User: The target is an OB-fold nucleic acid binding domain-containing protein from Pseudomonadota.

Target sequence: MKKKIFTGLVLLSLFSMPGFAHHSGAMFDYSQLIEVTGVVKQFQYTNPHSWLIVDVTNEDGSVTTWGFEAEGPSSLMRAGIRRGDLPPGTPITIRGNPISDGRPAAAWFDAVINGETMNPGNGFAINPADE

Starting antibody Fv, with heavy (HC) and light (LC) chains each numbered sequentially: VH: EVQLAESGGGLVQPGGSLRLSCAASGFTFSDYFMHWVRQVTGNGLEWVSTISDFGTTSYSDSVKGRFTVSRENAKNALFLQINGLRAGDTAVYYCARSPSKSPIAMDLWGRGTLVTVSS VL: DIQMTQSPSSLSASLGDRVTITCRASQTIGKALNWYQQKPGKAPKLLIYGASNLQIGVPSRFSGSGSGTDFTLTISSLQPEDFATYYCQQFNRRLRFTFGQGTRLEIK

Predicted starting complex, target first:
Amino acid sequence: MKKKIFTGLVLLSLFSMPGFAHHSGAMFDYSQLIEVTGVVKQFQYTNPHSWLIVDVTNEDGSVTTWGFEAEGPSSLMRAGIRRGDLPPGTPITIRGNPISDGRPAAAWFDAVINGETMNPGNGFAINPADE
Amino acid sequence: EVQLAESGGGLVQPGGSLRLSCAASGFTFSDYFMHWVRQVTGNGLEWVSTISDFGTTSYSDSVKGRFTVSRENAKNALFLQINGLRAGDTAVYYCARSPSKSPIAMDLWGRGTLVTVSS
Amino acid sequence: DIQMTQSPSSLSASLGDRVTITCRASQTIGKALNWYQQKPGKAPKLLIYGASNLQIGVPSRFSGSGSGTDFTLTISSLQPEDFATYYCQQFNRRLRFTFGQGTRLEIK
């Protein structure tokens, strides 16, 4: 219970901070596409990158908090994704290109909500060279 | 037998339109990303368009706004609507697939269909 | 877009030779690179994916290596059926693909 909140906060800090922005080259593995099903915890609609935070309940009942990275608000808005579109509690199936080091993070690819596909579209600007 | 078969190519005047089709058989079509790649005779390969298993589309800059990719999973079919055709669009058009869990690898290609834009 | 430059554009080699073809990306792409073989009049065939993984059914004389910007396809002992054009190809996370210009391999 309390570990879920602590883990989520730590992961968010890591995603917004050093290793993620550093020039690691291919930080996301674009040869793979992972899929998780869970519940939106938070949609951080921010510059320079937005984050969709998803809680995934594992088979043993524990919760893993995933971070899905996208571009900032103007790019998302051009893709039809607005600040209020993903409130906490929204059930979601989401896909992304996983981070190479095994953390529960990915570059947001697309999602399905209520049978409808949502994607950040061509506005997603993470360059492989900056990873 | 696992295969892809393109059709709908032909001779068209500049500014004209064609609809290319790609029929898939022998595999679960909905588990795959689908791609269009073209090749001018004697020249290299040029990626044209991709559509994901969920229907997300992407286009090369040379065709964006003129070409539309679509799929009908119930019919195991991929389509490319090609409008505003120019001489530079003359090529063999291939369809190809990649597994949705490893979408970079185009592991099966069709034999291609020829589009010729008359001068 | 990321540009892919292959070297050489063409080459001739004898049966049994070790052949090396290179591909350079204009930006680092990690290992997001594939190699394809195309024989005259045929569709391309996947050889190597993810820089170094051999596709099922491809002979073990083919190998791939590299990471970042510089990649290599090697044929360890050239066979008559290896006469073809070889293409490298990168994958962009925005579902965009770029092919190298090709390397034509002729067997003497």

Expert: Every structure here is modeled, and every verdict on binding is a prediction drawn from the modeled interface.

User: What does HC S52N do in the first round?

Expert: The predicted effect is negative. HC Ser52, in CDR-H2, only grazes target Arg95 and Asp110, and with asparagine the complex cannot be modeled confidently. The larger amide may not fit there.

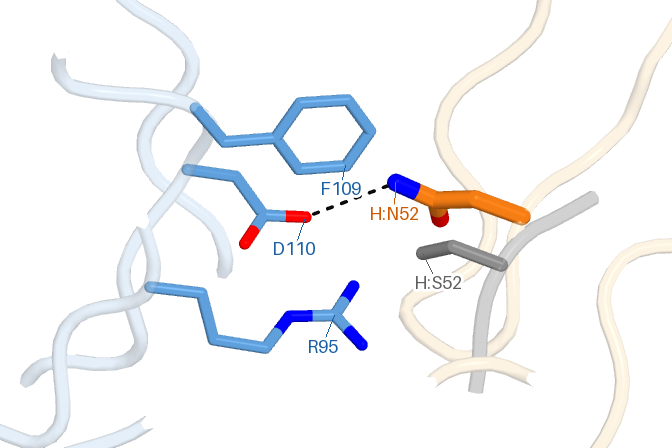
HC S52N near target Arg95, Phe109 and Asp110, with the old side chain gray, the new one orange and target residues blue. These views use one predicted model apiece and draw its polar contacts as dashes; the text follows the consensus of the predictions, so the two can differ.

User: And LC R93S?

Expert: It scores below the parent. LC Arg93, in CDR-L3, lies against target Phe124, Ile126 and Asn127, while the serine variant has no reliable pose. Serine probably lacks the reach to cover that patch.

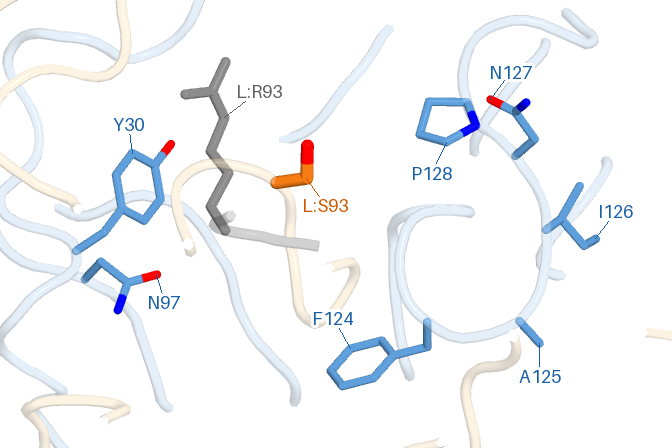
LC R93S with target Phe124, Ile126 and Asn127.

User: How does LC G30K fare?

Expert: It is expected to reduce affinity. LC Gly30, in CDR-L1, makes no consistent target contact, yet lysine leaves the pose uncertain. The contacts do not explain why.

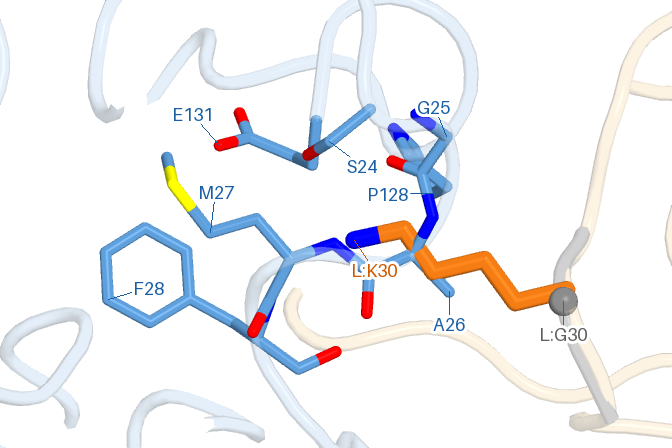
LC G30K, laid onto the parent's pose, near target Met27, Phe28 and Glu131.

User: What about HC T56V?

Expert: It scores about level with the parent, which stays. HC Thr56 brushes target Asp110, Thr117 and Asn119; valine brushes Asp110, Asn119 and Asn122. The side chains are similar in shape, and the hydroxyl seems to matter little in this pose.

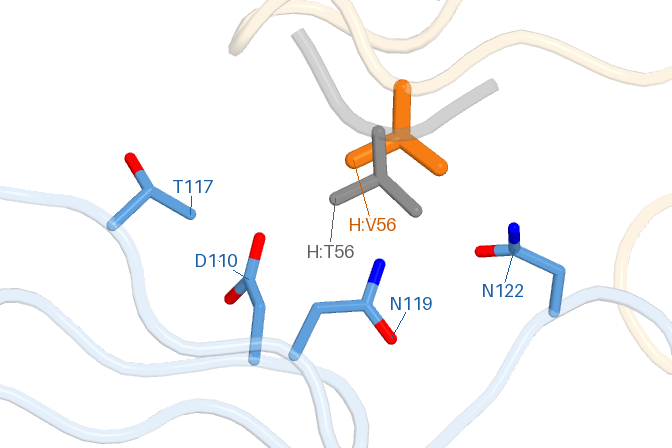
HC T56V with target Asp110, Thr117, Asn119 and Asn122.

User: What comes of HC P103V?

Expert: The variant scores below the parent. HC Pro103, in CDR-H3, rests on target Leu33, and valine yields no dependable pose. Both are nonpolar, so proline's restraint on the backbone may be what counts.

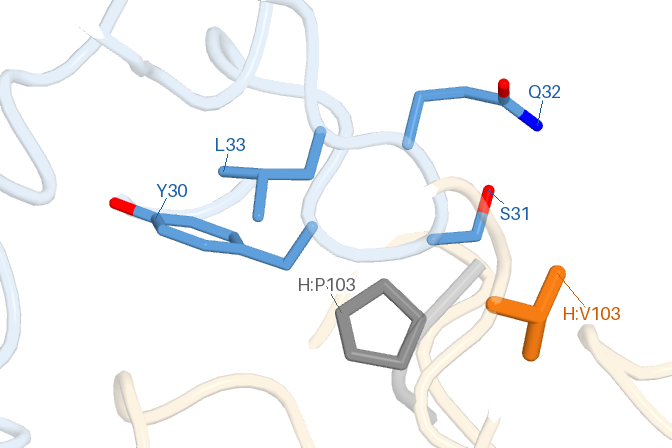
HC P103V beside target Tyr30 through Leu33.

User: And HC K101L + LC I29E together?

Expert: Their predicted effect is negative. HC Lys101 has a main-chain hydrogen bond with target Leu33, while LC Ile29 has no regular target contact. The variant cannot be placed with confidence, and either edit could be responsible.

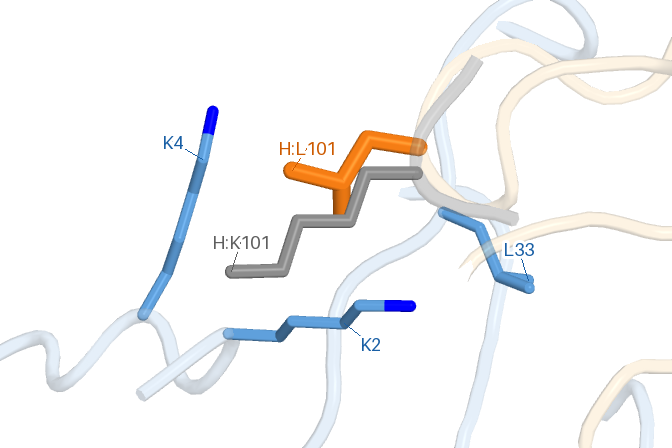
HC K101L with target Lys2, Lys4 and Leu33.

User: What happens with LC N92A?

Expert: It is expected to enhance affinity and becomes the parent. Neither residue at this CDR-L3 position touches the target steadily, but the pose shifts: LC Arg94 gains a backbone hydrogen bond to target Asn122, and LC Arg96 settles against that same residue. The benefit looks indirect, perhaps because a smaller side chain lets the loop sit differently.

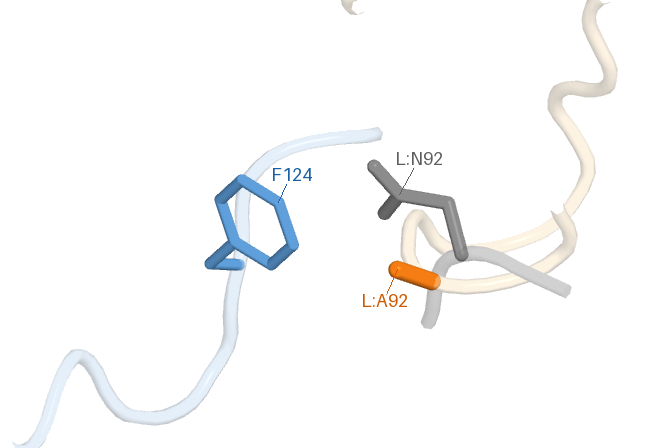
LC N92A near target Phe124.

User: How about HC S102G?

Expert: This scores far below the parent. HC Ser102 hydrogen bonds to the backbone of target Ser31, and with glycine no convincing pose emerges. In this parent, the hydroxyl may help anchor CDR-H3.

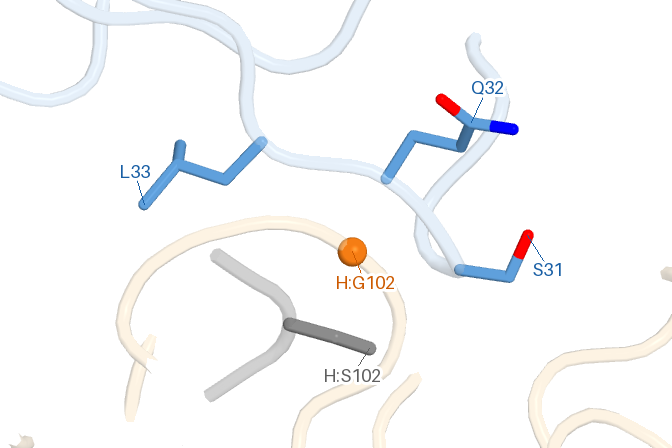
HC S102G with target Ser31, Gln32 and Leu33.

User: What does the round with HC F54Y + LC R94Y show?

Expert: The predicted effect is positive, and both edits carry forward. HC Phe54 sits against target Glu35, Arg95, Asp110 and Val112, with a backbone hydrogen bond to Thr117. Tyrosine keeps the packing on Arg95, Asp110 and Val112 and hydrogen bonds to Glu35 and Arg95.

LC Arg94 leans on target Phe109 and hydrogen bonds to Asn122 and the backbone of Trp108 and Gly121. Tyrosine instead covers Phe109, Asp110, Asn119 and Gly121, hydrogen bonding to Asp110.

The pose shifts too. HC Thr56 trades packing on target Asn119 for a hydrogen bond to Thr117, HC Phe33 leaves target Leu33, and LC Leu95 leaves target Phe109. A ring bearing a hydroxyl plausibly suits these partly polar surfaces, but neither edit can be credited alone.

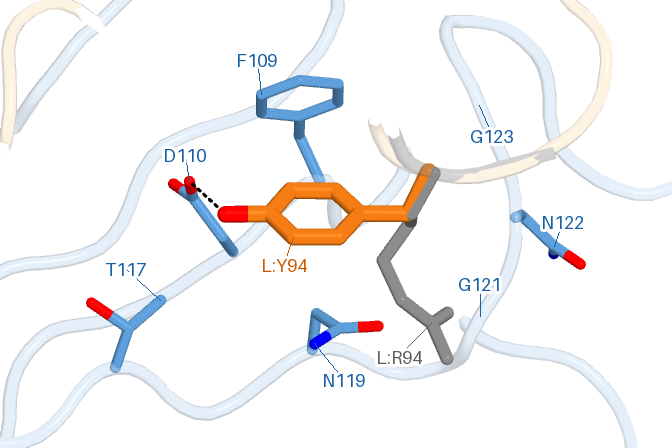
LC R94Y with target Phe109, Asp110, Asn119 and Gly121, the old binder laid onto the new pose.

User: What does HC S102G do on this parent?

Expert: Here it scores above the parent and is kept. The serine's bond to target Ser31 gives way to a main-chain hydrogen bond between HC Gly102 and target Leu33. HC Lys101 gives up its own bond to Leu33 and rests on target Glu35, and HC Phe33 replaces HC Pro103 against Leu33. HC Tyr54 loses its bond to target Arg95, and HC Asp53 nears the like-charged target Glu35.

This edit scored far below the earlier parent, so glycine's flexibility appears useful only in the setting created by the two tyrosine edits.

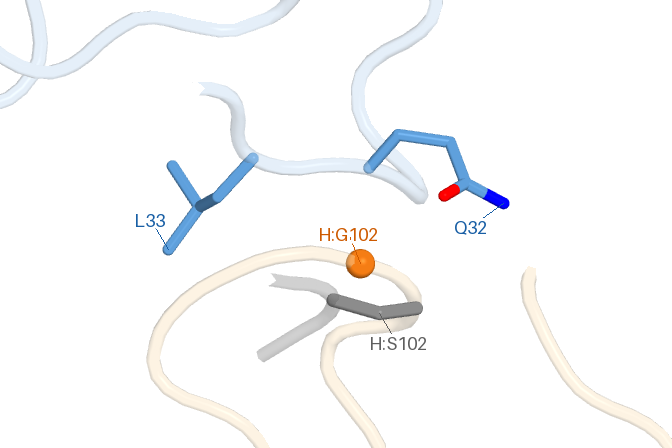
HC S102G with target Gln32 and Leu33, the old binder laid onto the new pose.

User: And LC R93N?

Expert: The predicted effect is strongly negative. LC Arg93 now only skims target Asn122, Gly123 and Phe124, and asparagine skims Phe124 and Ile126. Such faint contacts do not explain so large a drop, though arginine's length or charge may matter, as with serine.

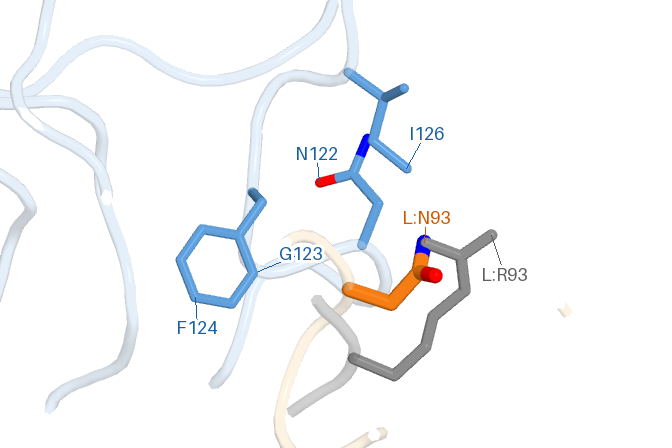
LC R93N with target Asn122, Gly123, Phe124 and Ile126.

User: What about the reversion LC A92N?

Expert: It is expected to reduce affinity. LC Ala92 by now nestles against target Phe124, a contact asparagine does not keep. The pose moves, bringing HC Ser100 to target Arg95 and LC Ala32 to target Tyr30. However, LC Tyr94 slides off target Phe109 toward Gly121, and HC Thr56 loses its bond to target Thr117. Alanine is thus favored in both backgrounds, possibly through its effect on the pose.

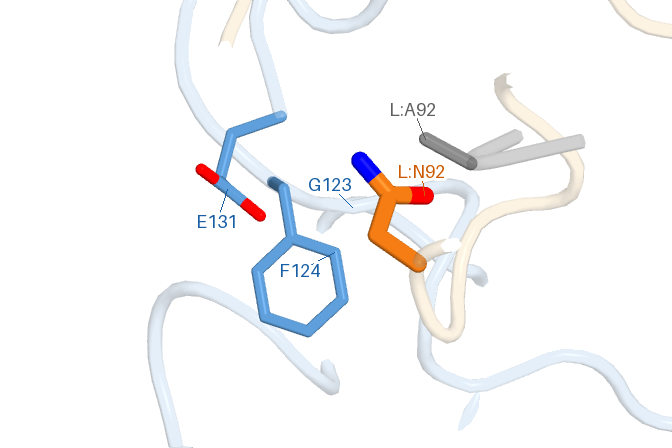
LC A92N near target Gly123, Phe124 and Glu131.

User: How does HC G102P + LC R93H turn out?

Expert: The pair scores far below the parent. HC Gly102 bonds to the main chain of target Leu33 and LC Arg93 lightly touches target Asn122 through Phe124, but the variant has no trustworthy pose. Proline lacks a backbone NH and histidine is shorter than arginine, so either could contribute.

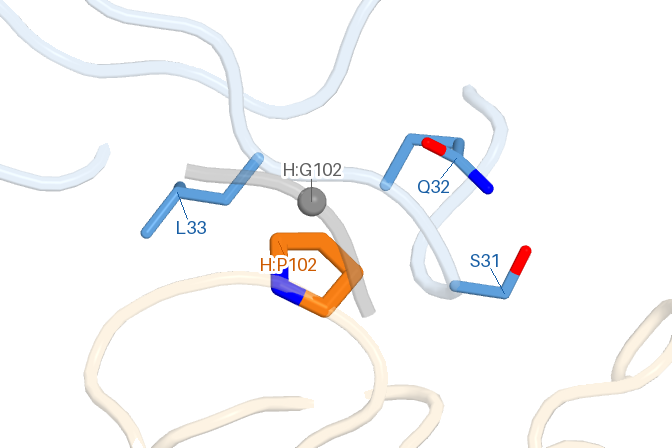
HC G102P with target Ser31, Gln32 and Leu33.

User: What is the effect of HC D53S?

Expert: The predicted effect is neutral, so the parent stands. HC Asp53 forms a salt bridge with target Arg95 but sits near target Glu35. Serine hydrogen bonds to Arg95 without that repulsion, so loss and relief may cancel. Meanwhile, HC Tyr54 gains target Ala111 and HC Phe33 loses target Leu33.

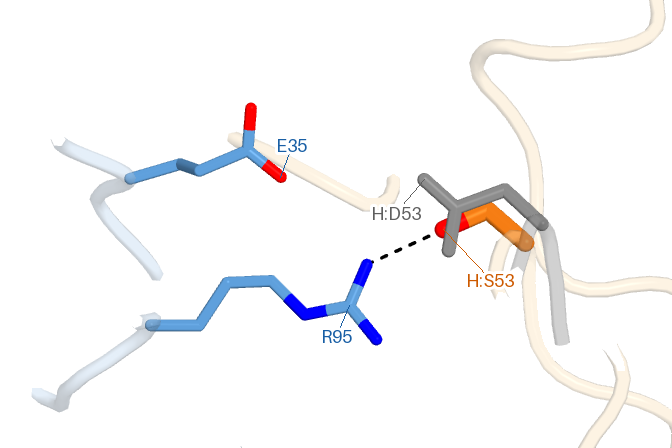
HC D53S with target Glu35 and Arg95.

User: And HC Y54W?

Expert: It is expected to enhance affinity and becomes the parent. Tryptophan gives up the hydrogen bond to target Glu35, keeps the packing on Arg95, Asp110 and Val112, and extends it to Thr93 and Ala111. Broader coverage of these strands seems worth more than the hydroxyl.

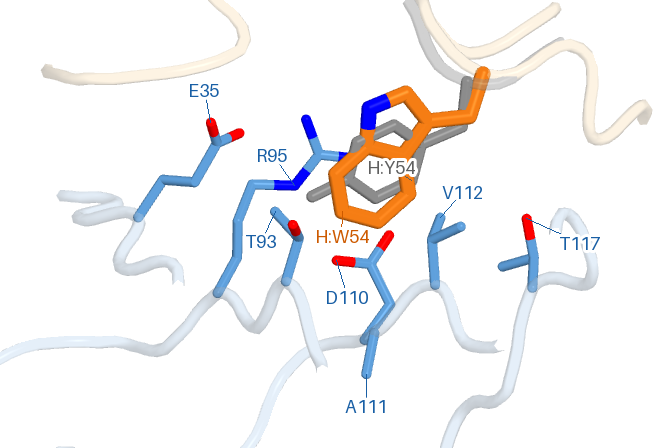
HC Y54W with target Glu35, Thr93, Arg95, Asp110, Ala111 and Val112.

User: What does HC P103G + LC N53R give?

Expert: A strongly negative predicted effect. HC Pro103 presses on target Gln32, whereas glycine only grazes Ser31 and Gln32. At LC 53, in CDR-L2, a faint touch moves from target Ser31 to Gln32. LC Ala32 gains target Tyr30, but HC Phe33 loses target Leu33 and HC Thr56 its bond to target Thr117. Consecutive glycines might leave CDR-H3 too loose, although the two edits cannot be separated.

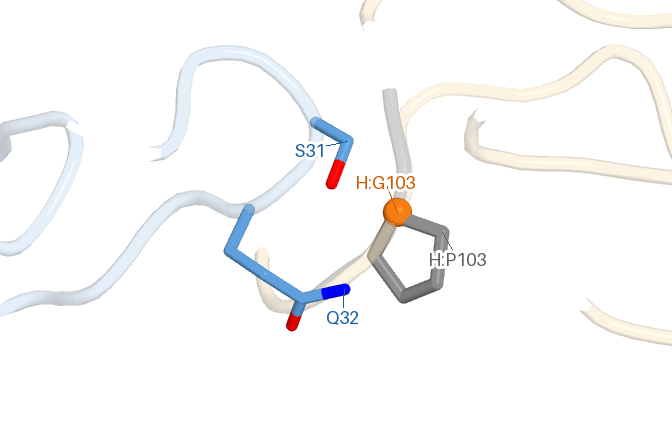
HC P103G with target Ser31 and Gln32.

User: How does HC D53N compare?

Expert: It scores far below the parent. The salt bridge from HC Asp53 to target Arg95 is no longer possible, and the pose becomes uncertain. Lost charge is an incomplete explanation, since serine was tolerated. The amide may fit poorly, or having HC Trp54 next door may change what is allowed.

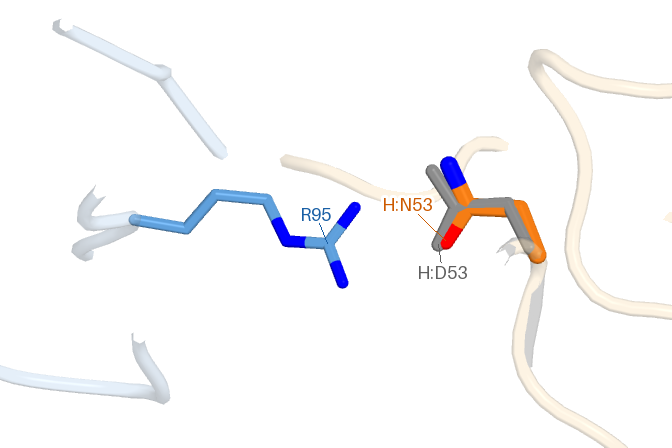
HC D53N, laid onto the parent's pose, with target Arg95.

User: Which design is best overall?

Expert: The one carrying HC F54W + HC S102G + LC N92A + LC R94Y. It scores far above the start, and its interface is modeled with confidence.

Final sequence: VH: EVQLAESGGGLVQPGGSLRLSCAASGFTFSDYFMHWVRQVTGNGLEWVSTISDWGTTSYSDSVKGRFTVSRENAKNALFLQINGLRAGDTAVYYCARSPSKGPIAMDLWGRGTLVTVSS VL: DIQMTQSPSSLSASLGDRVTITCRASQTIGKALNWYQQKPGKAPKLLIYGASNLQIGVPSRFSGSGSGTDFTLTISSLQPEDFATYYCQQFARYLRFTFGQGTRLEIK

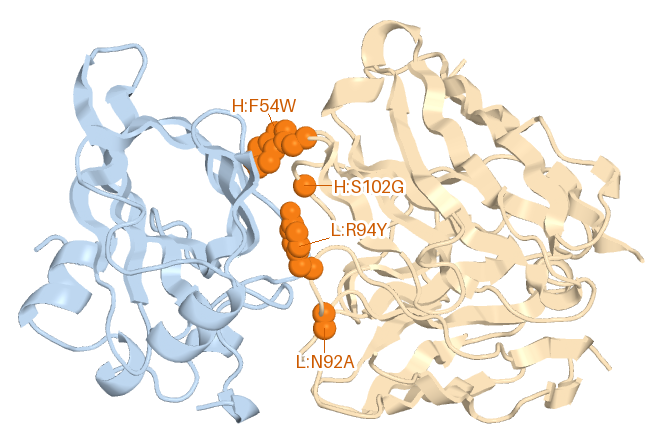
The final complex, with the target pale blue, the binder pale orange and side chains that differ from the start as orange spheres.

User: What does this target want from a binder?

Expert: On the target's strands, the predictions favor a large aromatic at HC 54, with tryptophan covering Thr93, Arg95 and Asp110 through Val112. Beside it, HC Asp53 pairs with target Arg95, HC Phe33 lies on target Leu33, Arg95 and Phe109, and HC Thr56 bonds to target Thr117. LC Tyr94 adds packing on target Phe109 and Asn119 and a hydrogen bond to Asp110, though it is never tested alone.

Along the target's Ser31 to Leu33 loop, they favor main-chain pairing through HC Gly102 and HC Ile104, with HC Pro103 against target Gln32 and LC Phe91 against target Ser31. Near target Asn122 and Phe124, they favor a small alanine at LC 92 and a long arginine at LC 93.

The predictions argue against asparagine at HC 52, HC 53 or LC 92, lysine at LC 30, shortening LC Arg93 and replacing HC Pro103. Glycine at HC 102 is favored only once the aromatic edits at HC 54 and LC 94 are in place.